Biochemist: Let's start with the surface this nanobody covers on translation initiation factor 1A from a Thermoprotei archaeon. Here are the two chains, each numbered straight along its sequence.
Target: MVKQVPEEEKQELRLPSEWEVVGVVTKLLGYDRLEVKCADGHTRIARIPGRFKKKVWFREGDIVLVAPWDFQAKSKADVVWRYSRDEVRELDKMGMLKFLETR
Starting nanobody: QVQLQESGGGLVQPGGSLRLSCAASGSTSSPYLMGWYRQAPGKQREQVATILINGLAFYADSVKGRFTISRDNAKNTVYLQMNSLKPEDTAVYYCNAITTVTSRSYISSWGQGTQVTVSS
What does the binder face?

Structural biologist: Mostly one loop of the target, from E8 to E20, plus the stretch from K93 to K98. L13, L15, P16, M94 and M96 offer greasy surface, while charged residues such as E8, K10, E12, R14 and E18 lie around them. In the starting model, the binder's CDR3 runs along the loop, with R104 and Y106 pairing backbone to backbone with L13 and Q11. CDR1 places Y32 on L15 and P16, and CDR2 places F58 on G95, M96 and K98. Every structure here, and every gain, loss or tie, is a computed estimate, not a measurement.

Biochemist: I'll call the best design so far the parent. Round one is S105G+S109T, both in CDR3. Is the nanobody a worse binder with them than the parent is?

Structural biologist: Yes, it is predicted to bind worse, so the parent stays. S105 rests against the target's K10, and G105 only grazes Q11. Position 109 merely brushes E8 either way. L56 and F58 pick up contacts around A39, but they don't rescue the score. Glycine has no side chain to offer K10, which may be part of the cost, though the two swaps weren't separated.

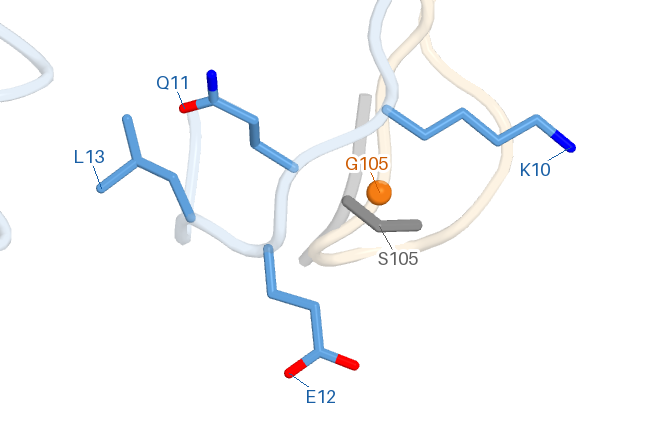
Close-up of S105G, with the old side chain in gray, the new one in orange and target residues K10, Q11, E12 and L13 in blue. The close-ups each come from a single predicted structure, whose polar contacts are dashed; the text goes by what most predictions agree on, which may be fewer bonds.

Biochemist: Next is S103I, also in CDR3. I'm curious whether it leaves the target bound more firmly than the parent does.

Structural biologist: Yes, more firmly, by prediction, and S103I becomes the new parent. S103 has only glancing contact with L13, R14 and L15, whereas I103 settles against R14. The likely reason is size: isoleucine reaches a neighbor that serine is too short to cover.

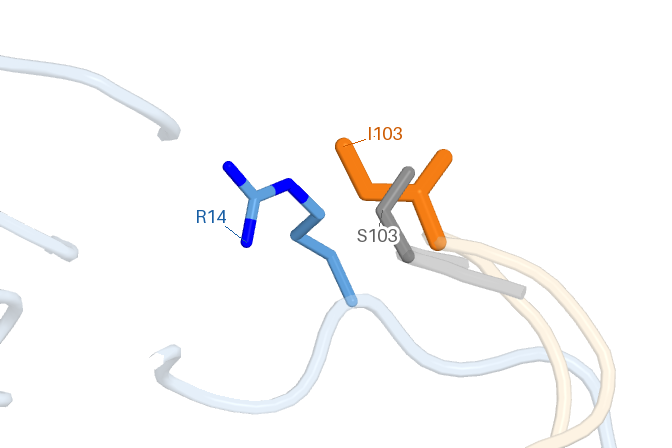
Close-up of S103I beside target residue R14.

Biochemist: Now CDR1, with Y32F. Is that variant worse at binding the target than the parent?

Structural biologist: Yes, it is predicted to be worse, and we keep the parent. Y32 lies on L15 and P16, and its side chain hydrogen-bonds to P16's backbone. F32 keeps both neighbors and adds M96, but it has no hydroxyl, so that bond goes. Losing it probably hurts here.

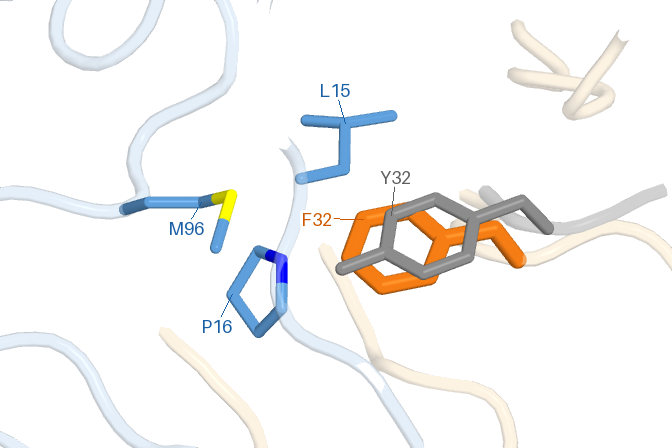
Close-up of Y32F with target residues L15, P16 and M96.

Biochemist: Same position, different residue, and a CDR3 change with it: Y32S+I107H. Where does it land relative to the parent?

Structural biologist: On par, in the model's estimate, so the parent is unchanged. S32 loses its hold on the target altogether, including the bond to P16. H107 keeps I107's contact with E8 and adds K10, while L52, I53 and L56 gain M96, E18 and A39. Those gains may offset the loss at 32, but the pair can't tell us which matters. It does warn us that the bond at 32 isn't indispensable in every context.

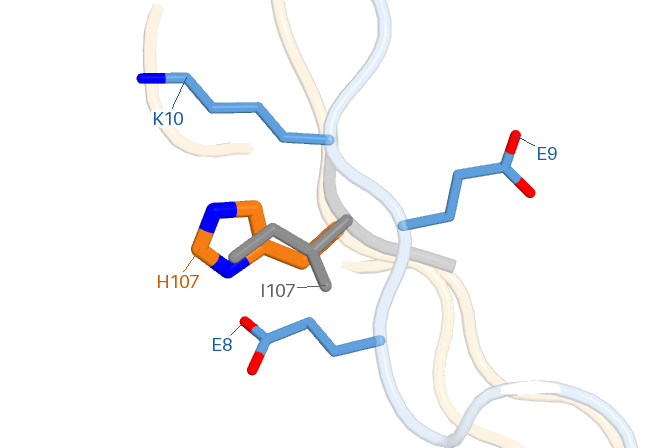
Close-up of I107H with target residues E8, E9 and K10.

Biochemist: Let's go to the middle of CDR3, with Y106Q. Is this a worse binder than the parent?

Structural biologist: Yes, far worse, according to the prediction, and the parent stands. Y106 touches Q11, L13, L15 and M94, its backbone pairs with Q11, and its side chain hydrogen-bonds to the target's E90. With Q106, the model can't place the complex reliably, so there are no new contacts to trust. Glutamine is polar and has no aromatic ring, which probably suits those greasy neighbors poorly.

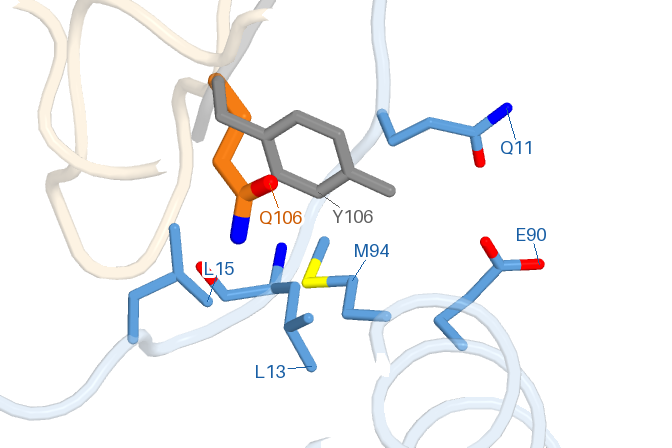
Close-up of Y106Q, laid onto the earlier design's pose, with target residues Q11, L13, L15, E90 and M94.

Biochemist: What about keeping a ring there and changing its neighbor too, R104K+Y106W? Does that hold the target more firmly than the parent?

Structural biologist: No, much less firmly, as modelled, and the parent remains. R104 lies against W81 and pairs through its backbone with L13. Neither K104 nor W106 comes with a dependable pose. Lysine keeps the positive charge, but tryptophan is bulkier than tyrosine and lacks its hydroxyl, so a poor fit at 106 is plausible. The pair doesn't isolate it.

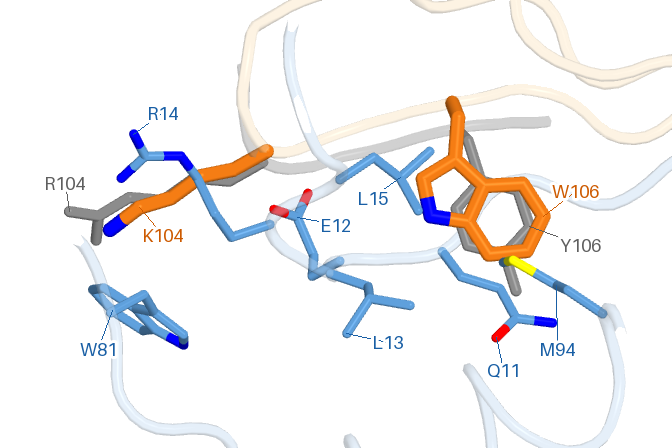
Close-up of R104K+Y106W with target residues Q11, E12, L13, R14, L15, W81 and M94.

Biochemist: T100A is a small trim in CDR3. Is that variant worse at binding than the parent?

Structural biologist: Yes, it is predicted to be worse, so T100 stays in the parent. The contacts don't explain why. Both T100 and A100 only skim L15, and I103 even gains a backbone-to-backbone hydrogen bond with L15.

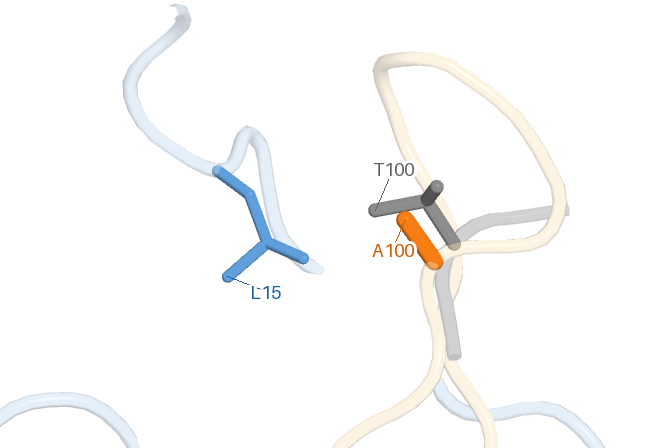
Close-up of T100A beside target residue L15.

Biochemist: Back to 106, this time with an acid: Y106D. Where does it land against the parent?

Structural biologist: Far below it, by the model's reckoning, and the parent is kept. The tyrosine's contacts with Q11, L13, L15, M94 and E90 again have no trustworthy replacement, because the variant's pose is uncertain. Aspartate would bring a negative charge to a spot where Y106 meets greasy residues and the acidic E90, a likely mismatch.

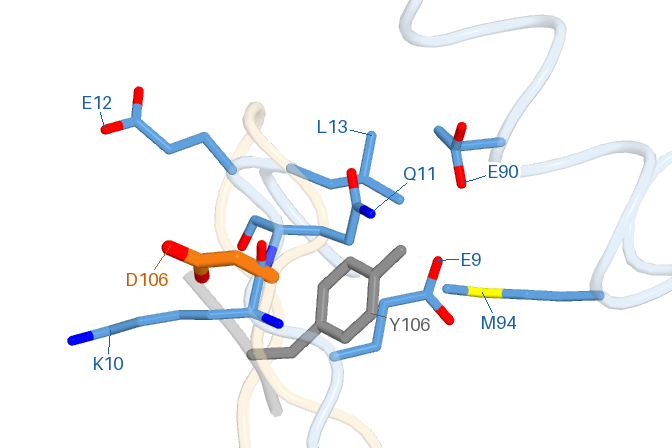
Close-up of Y106D, laid onto the earlier design's pose, with target residues E9, K10, Q11, E12, L13, E90 and M94.

Biochemist: Y32N+I107P changes CDR1 and CDR3 together. Is the result a worse binder than the parent?

Structural biologist: Yes, much worse, on the computed ranking, and the parent holds. N32 still touches L15 and keeps the bond to P16's backbone, but P107 gives up I107's contact with E8. The whole pose shifts: Y37 and T50 lose their bonds to the backbones of K93 and M94, and I103 leaves R14. New contacts from L52 and I53 don't make up for it. Proline's rigidity may disturb the loop, though we can't assign blame within the pair.

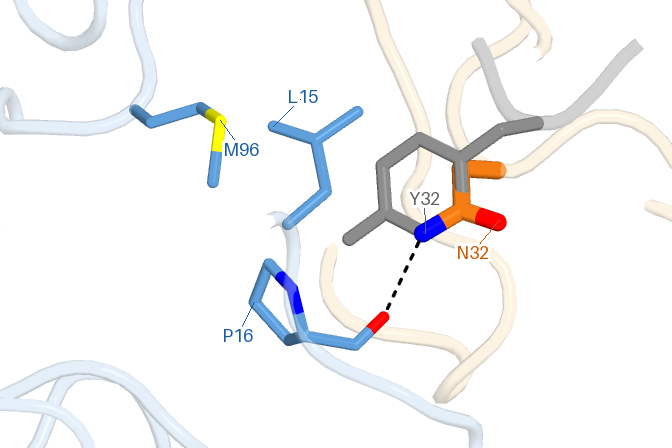
Close-up of Y32N with target residues L15, P16 and M96.

Biochemist: Y32K+T50R puts a positive charge in both CDR1 and CDR2. Is the target held more firmly than by the parent?

Structural biologist: No, far less firmly, the model predicts, so the parent carries on. The binder adopts a different pose. K32 bonds to L15's backbone instead of P16's, and R50 keeps T50's bond to the backbone of M94 while also lying against M94. Arginine is much larger than threonine, so crowding at 50 is possible, but the swaps weren't tested apart.

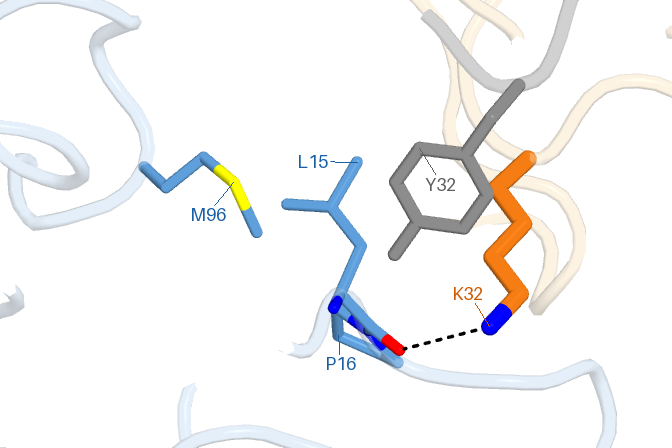
Close-up of Y32K with target residues L15, P16 and M96.

Biochemist: Y32F returns with a partner from CDR3, as Y32F+S108N. Is this variant worse than the parent?

Structural biologist: Yes, far worse, in the computed comparison, and the parent stays. F32 again loses the bond to P16 while touching L15, P16 and M96, and L33 moves from M94 to M96. S108 skims E7, E8 and E9; N108 skims only E9. Y32F alone was predicted to be plainly worse, so S108N may add to the damage, but these slight contacts don't show how.

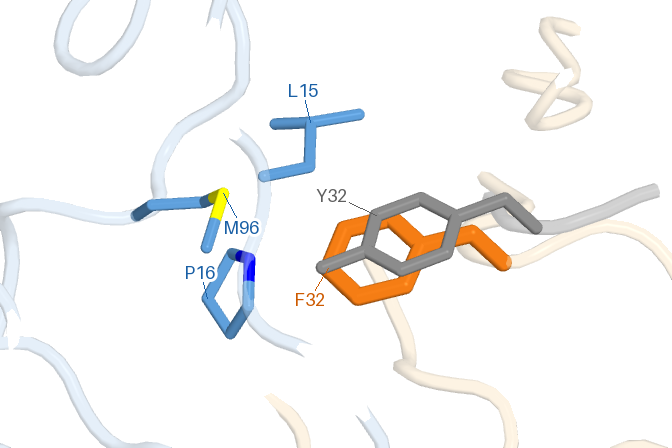
Close-up of Y32F, from the Y32F+S108N variant, with target residues L15, P16 and M96.

Biochemist: Over to CDR2 and F58L. Where does that land relative to the parent?

Structural biologist: Well below it, by prediction, and F58 stays. F58 covers G95 and M96 on the target. L58 is greasy too, but the model finds no reliable arrangement for it. Leucine is smaller and has no aromatic ring, so it probably covers that patch less well.

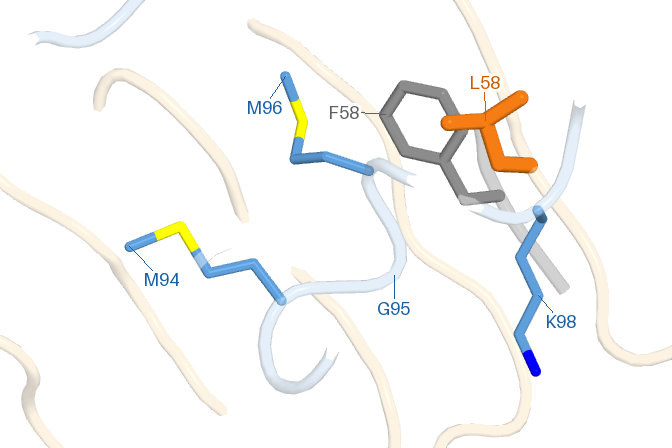
Close-up of F58L with target residues M94, G95, M96 and K98.

Biochemist: Now Y32R+S105Q, in CDR1 and CDR3. Is the nanobody a worse binder with this pair?

Structural biologist: No, it is predicted to bind better, and the pair goes into the new parent. R32 keeps a side-chain bond to P16's backbone and touches P16 and S17. S105 only skims Q11, E12 and L13, while Q105 hydrogen-bonds to E12, plausibly because its polar side chain is longer. Q47, L52 and I53 also gain M94, M96 and E18, although Y37 loses its bond to K93's backbone. The credit belongs to the pair.

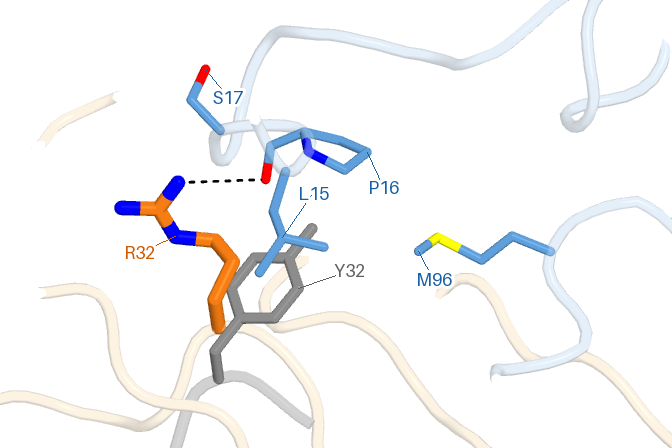
Close-up of Y32R with target residues L15, P16, S17 and M96.

Biochemist: On that parent, L56K changes CDR2. Does it leave the target bound more firmly?

Structural biologist: No, much less firmly, the model estimates, and L56 is retained. L56 lies against A39 and D40. K56 swaps that for a hydrogen bond to A39's backbone, while R32 loses P16 and F58 loses A39. A charged lysine is probably a poor substitute for leucine's greasy contact.

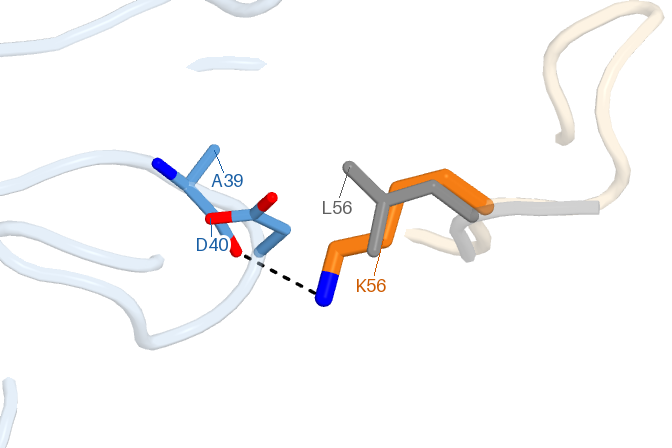
Close-up of L56K with target residues A39 and D40.

Biochemist: Let's revisit 103 with I103K. Is it worse at binding than the parent?

Structural biologist: No, it is predicted to be equivalent, so the parent keeps I103. The isoleucine lies against R14, and K103 sits near that same arginine with a matching positive charge. I'd expect some repulsion, but the contacts don't show what offsets it.

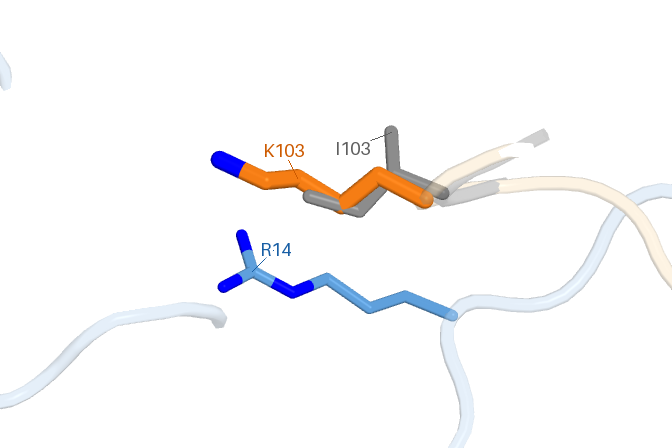
Close-up of I103K beside target residue R14.

Biochemist: And the gentler I103V? Where does that land?

Structural biologist: Level with the parent, on the prediction, and again the parent is unchanged. V103 keeps the contact with R14. Valine is only slightly smaller than isoleucine and just as greasy, which probably explains the tie.

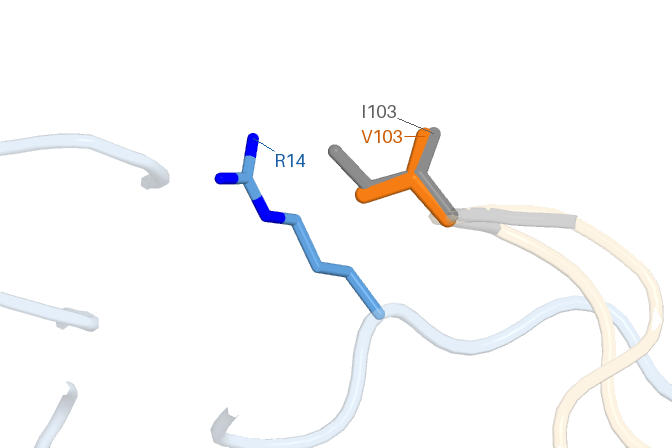
Close-up of I103V beside target residue R14.

Biochemist: I98M is deeper in CDR3. Is it a worse binder than the parent?

Structural biologist: No, it is predicted to bind better, and I98M joins the parent. I98 touches L15; M98 touches L15 and M94. In the same model, R32 lets go of P16. Methionine's longer greasy side chain probably helps by spanning both target residues.

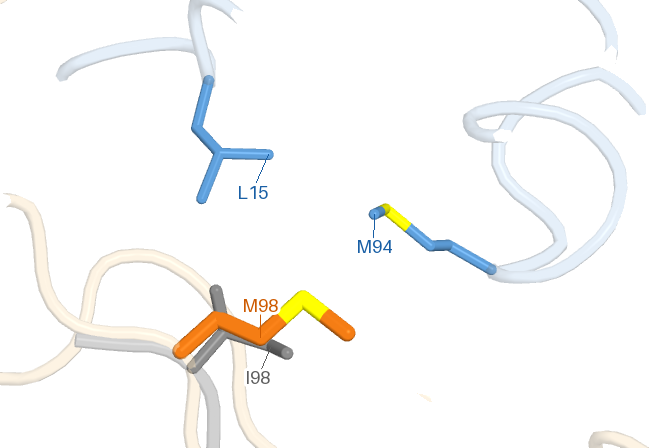
Close-up of I98M with target residues L15 and M94.

Biochemist: So which design finishes best?

Structural biologist: The one carrying S103I, Y32R, S105Q and I98M. It is predicted to bind far better than the starting nanobody, and its modelled interface is confident. R32 now bonds to the backbone of L15 and touches S17.
Final nanobody: QVQLQESGGGLVQPGGSLRLSCAASGSTSSPRLMGWYRQAPGKQREQVATILINGLAFYADSVKGRFTISRDNAKNTVYLQMNSLKPEDTAVYYCNAMTTVTIRQYISSWGQGTQVTVSS

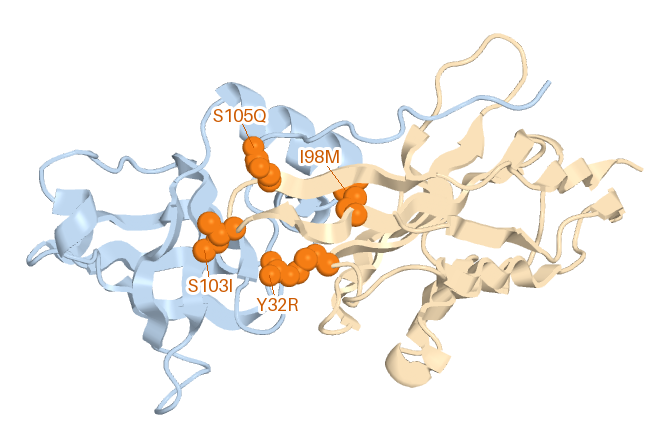
The whole final complex, with the target in pale blue, the binder in pale orange and the side chains that differ from the start as orange spheres.

Biochemist: What does this target want from a binder?

Structural biologist: The predictions favor a tyrosine at 106, set among Q11, L13, L15 and M94. Glutamine and aspartate each fail badly there, and tryptophan does too, though only alongside R104K. They also favor a phenylalanine at 58 over G95 and M96, and a greasy leucine at 56 by A39 and D40; avoid shrinking the first to leucine or charging the second with lysine. At 98, a long greasy methionine that reaches L15 and M94 beats isoleucine.

Biochemist: And the more forgiving positions?

Structural biologist: At 103, side chains larger than serine look useful beside R14: isoleucine, valine and lysine rank alike. At 105, a longer polar residue that reaches E12 looks promising, and glycine doesn't, but both were tested only in pairs. At 32, arginine does well together with Q105, while phenylalanine alone is worse; serine, asparagine and lysine came with partners, so their own effects stay open. Keep T100, even though its contacts don't say why, and be wary of pairs that disturb the pose, such as Y32N+I107P and Y32K+T50R.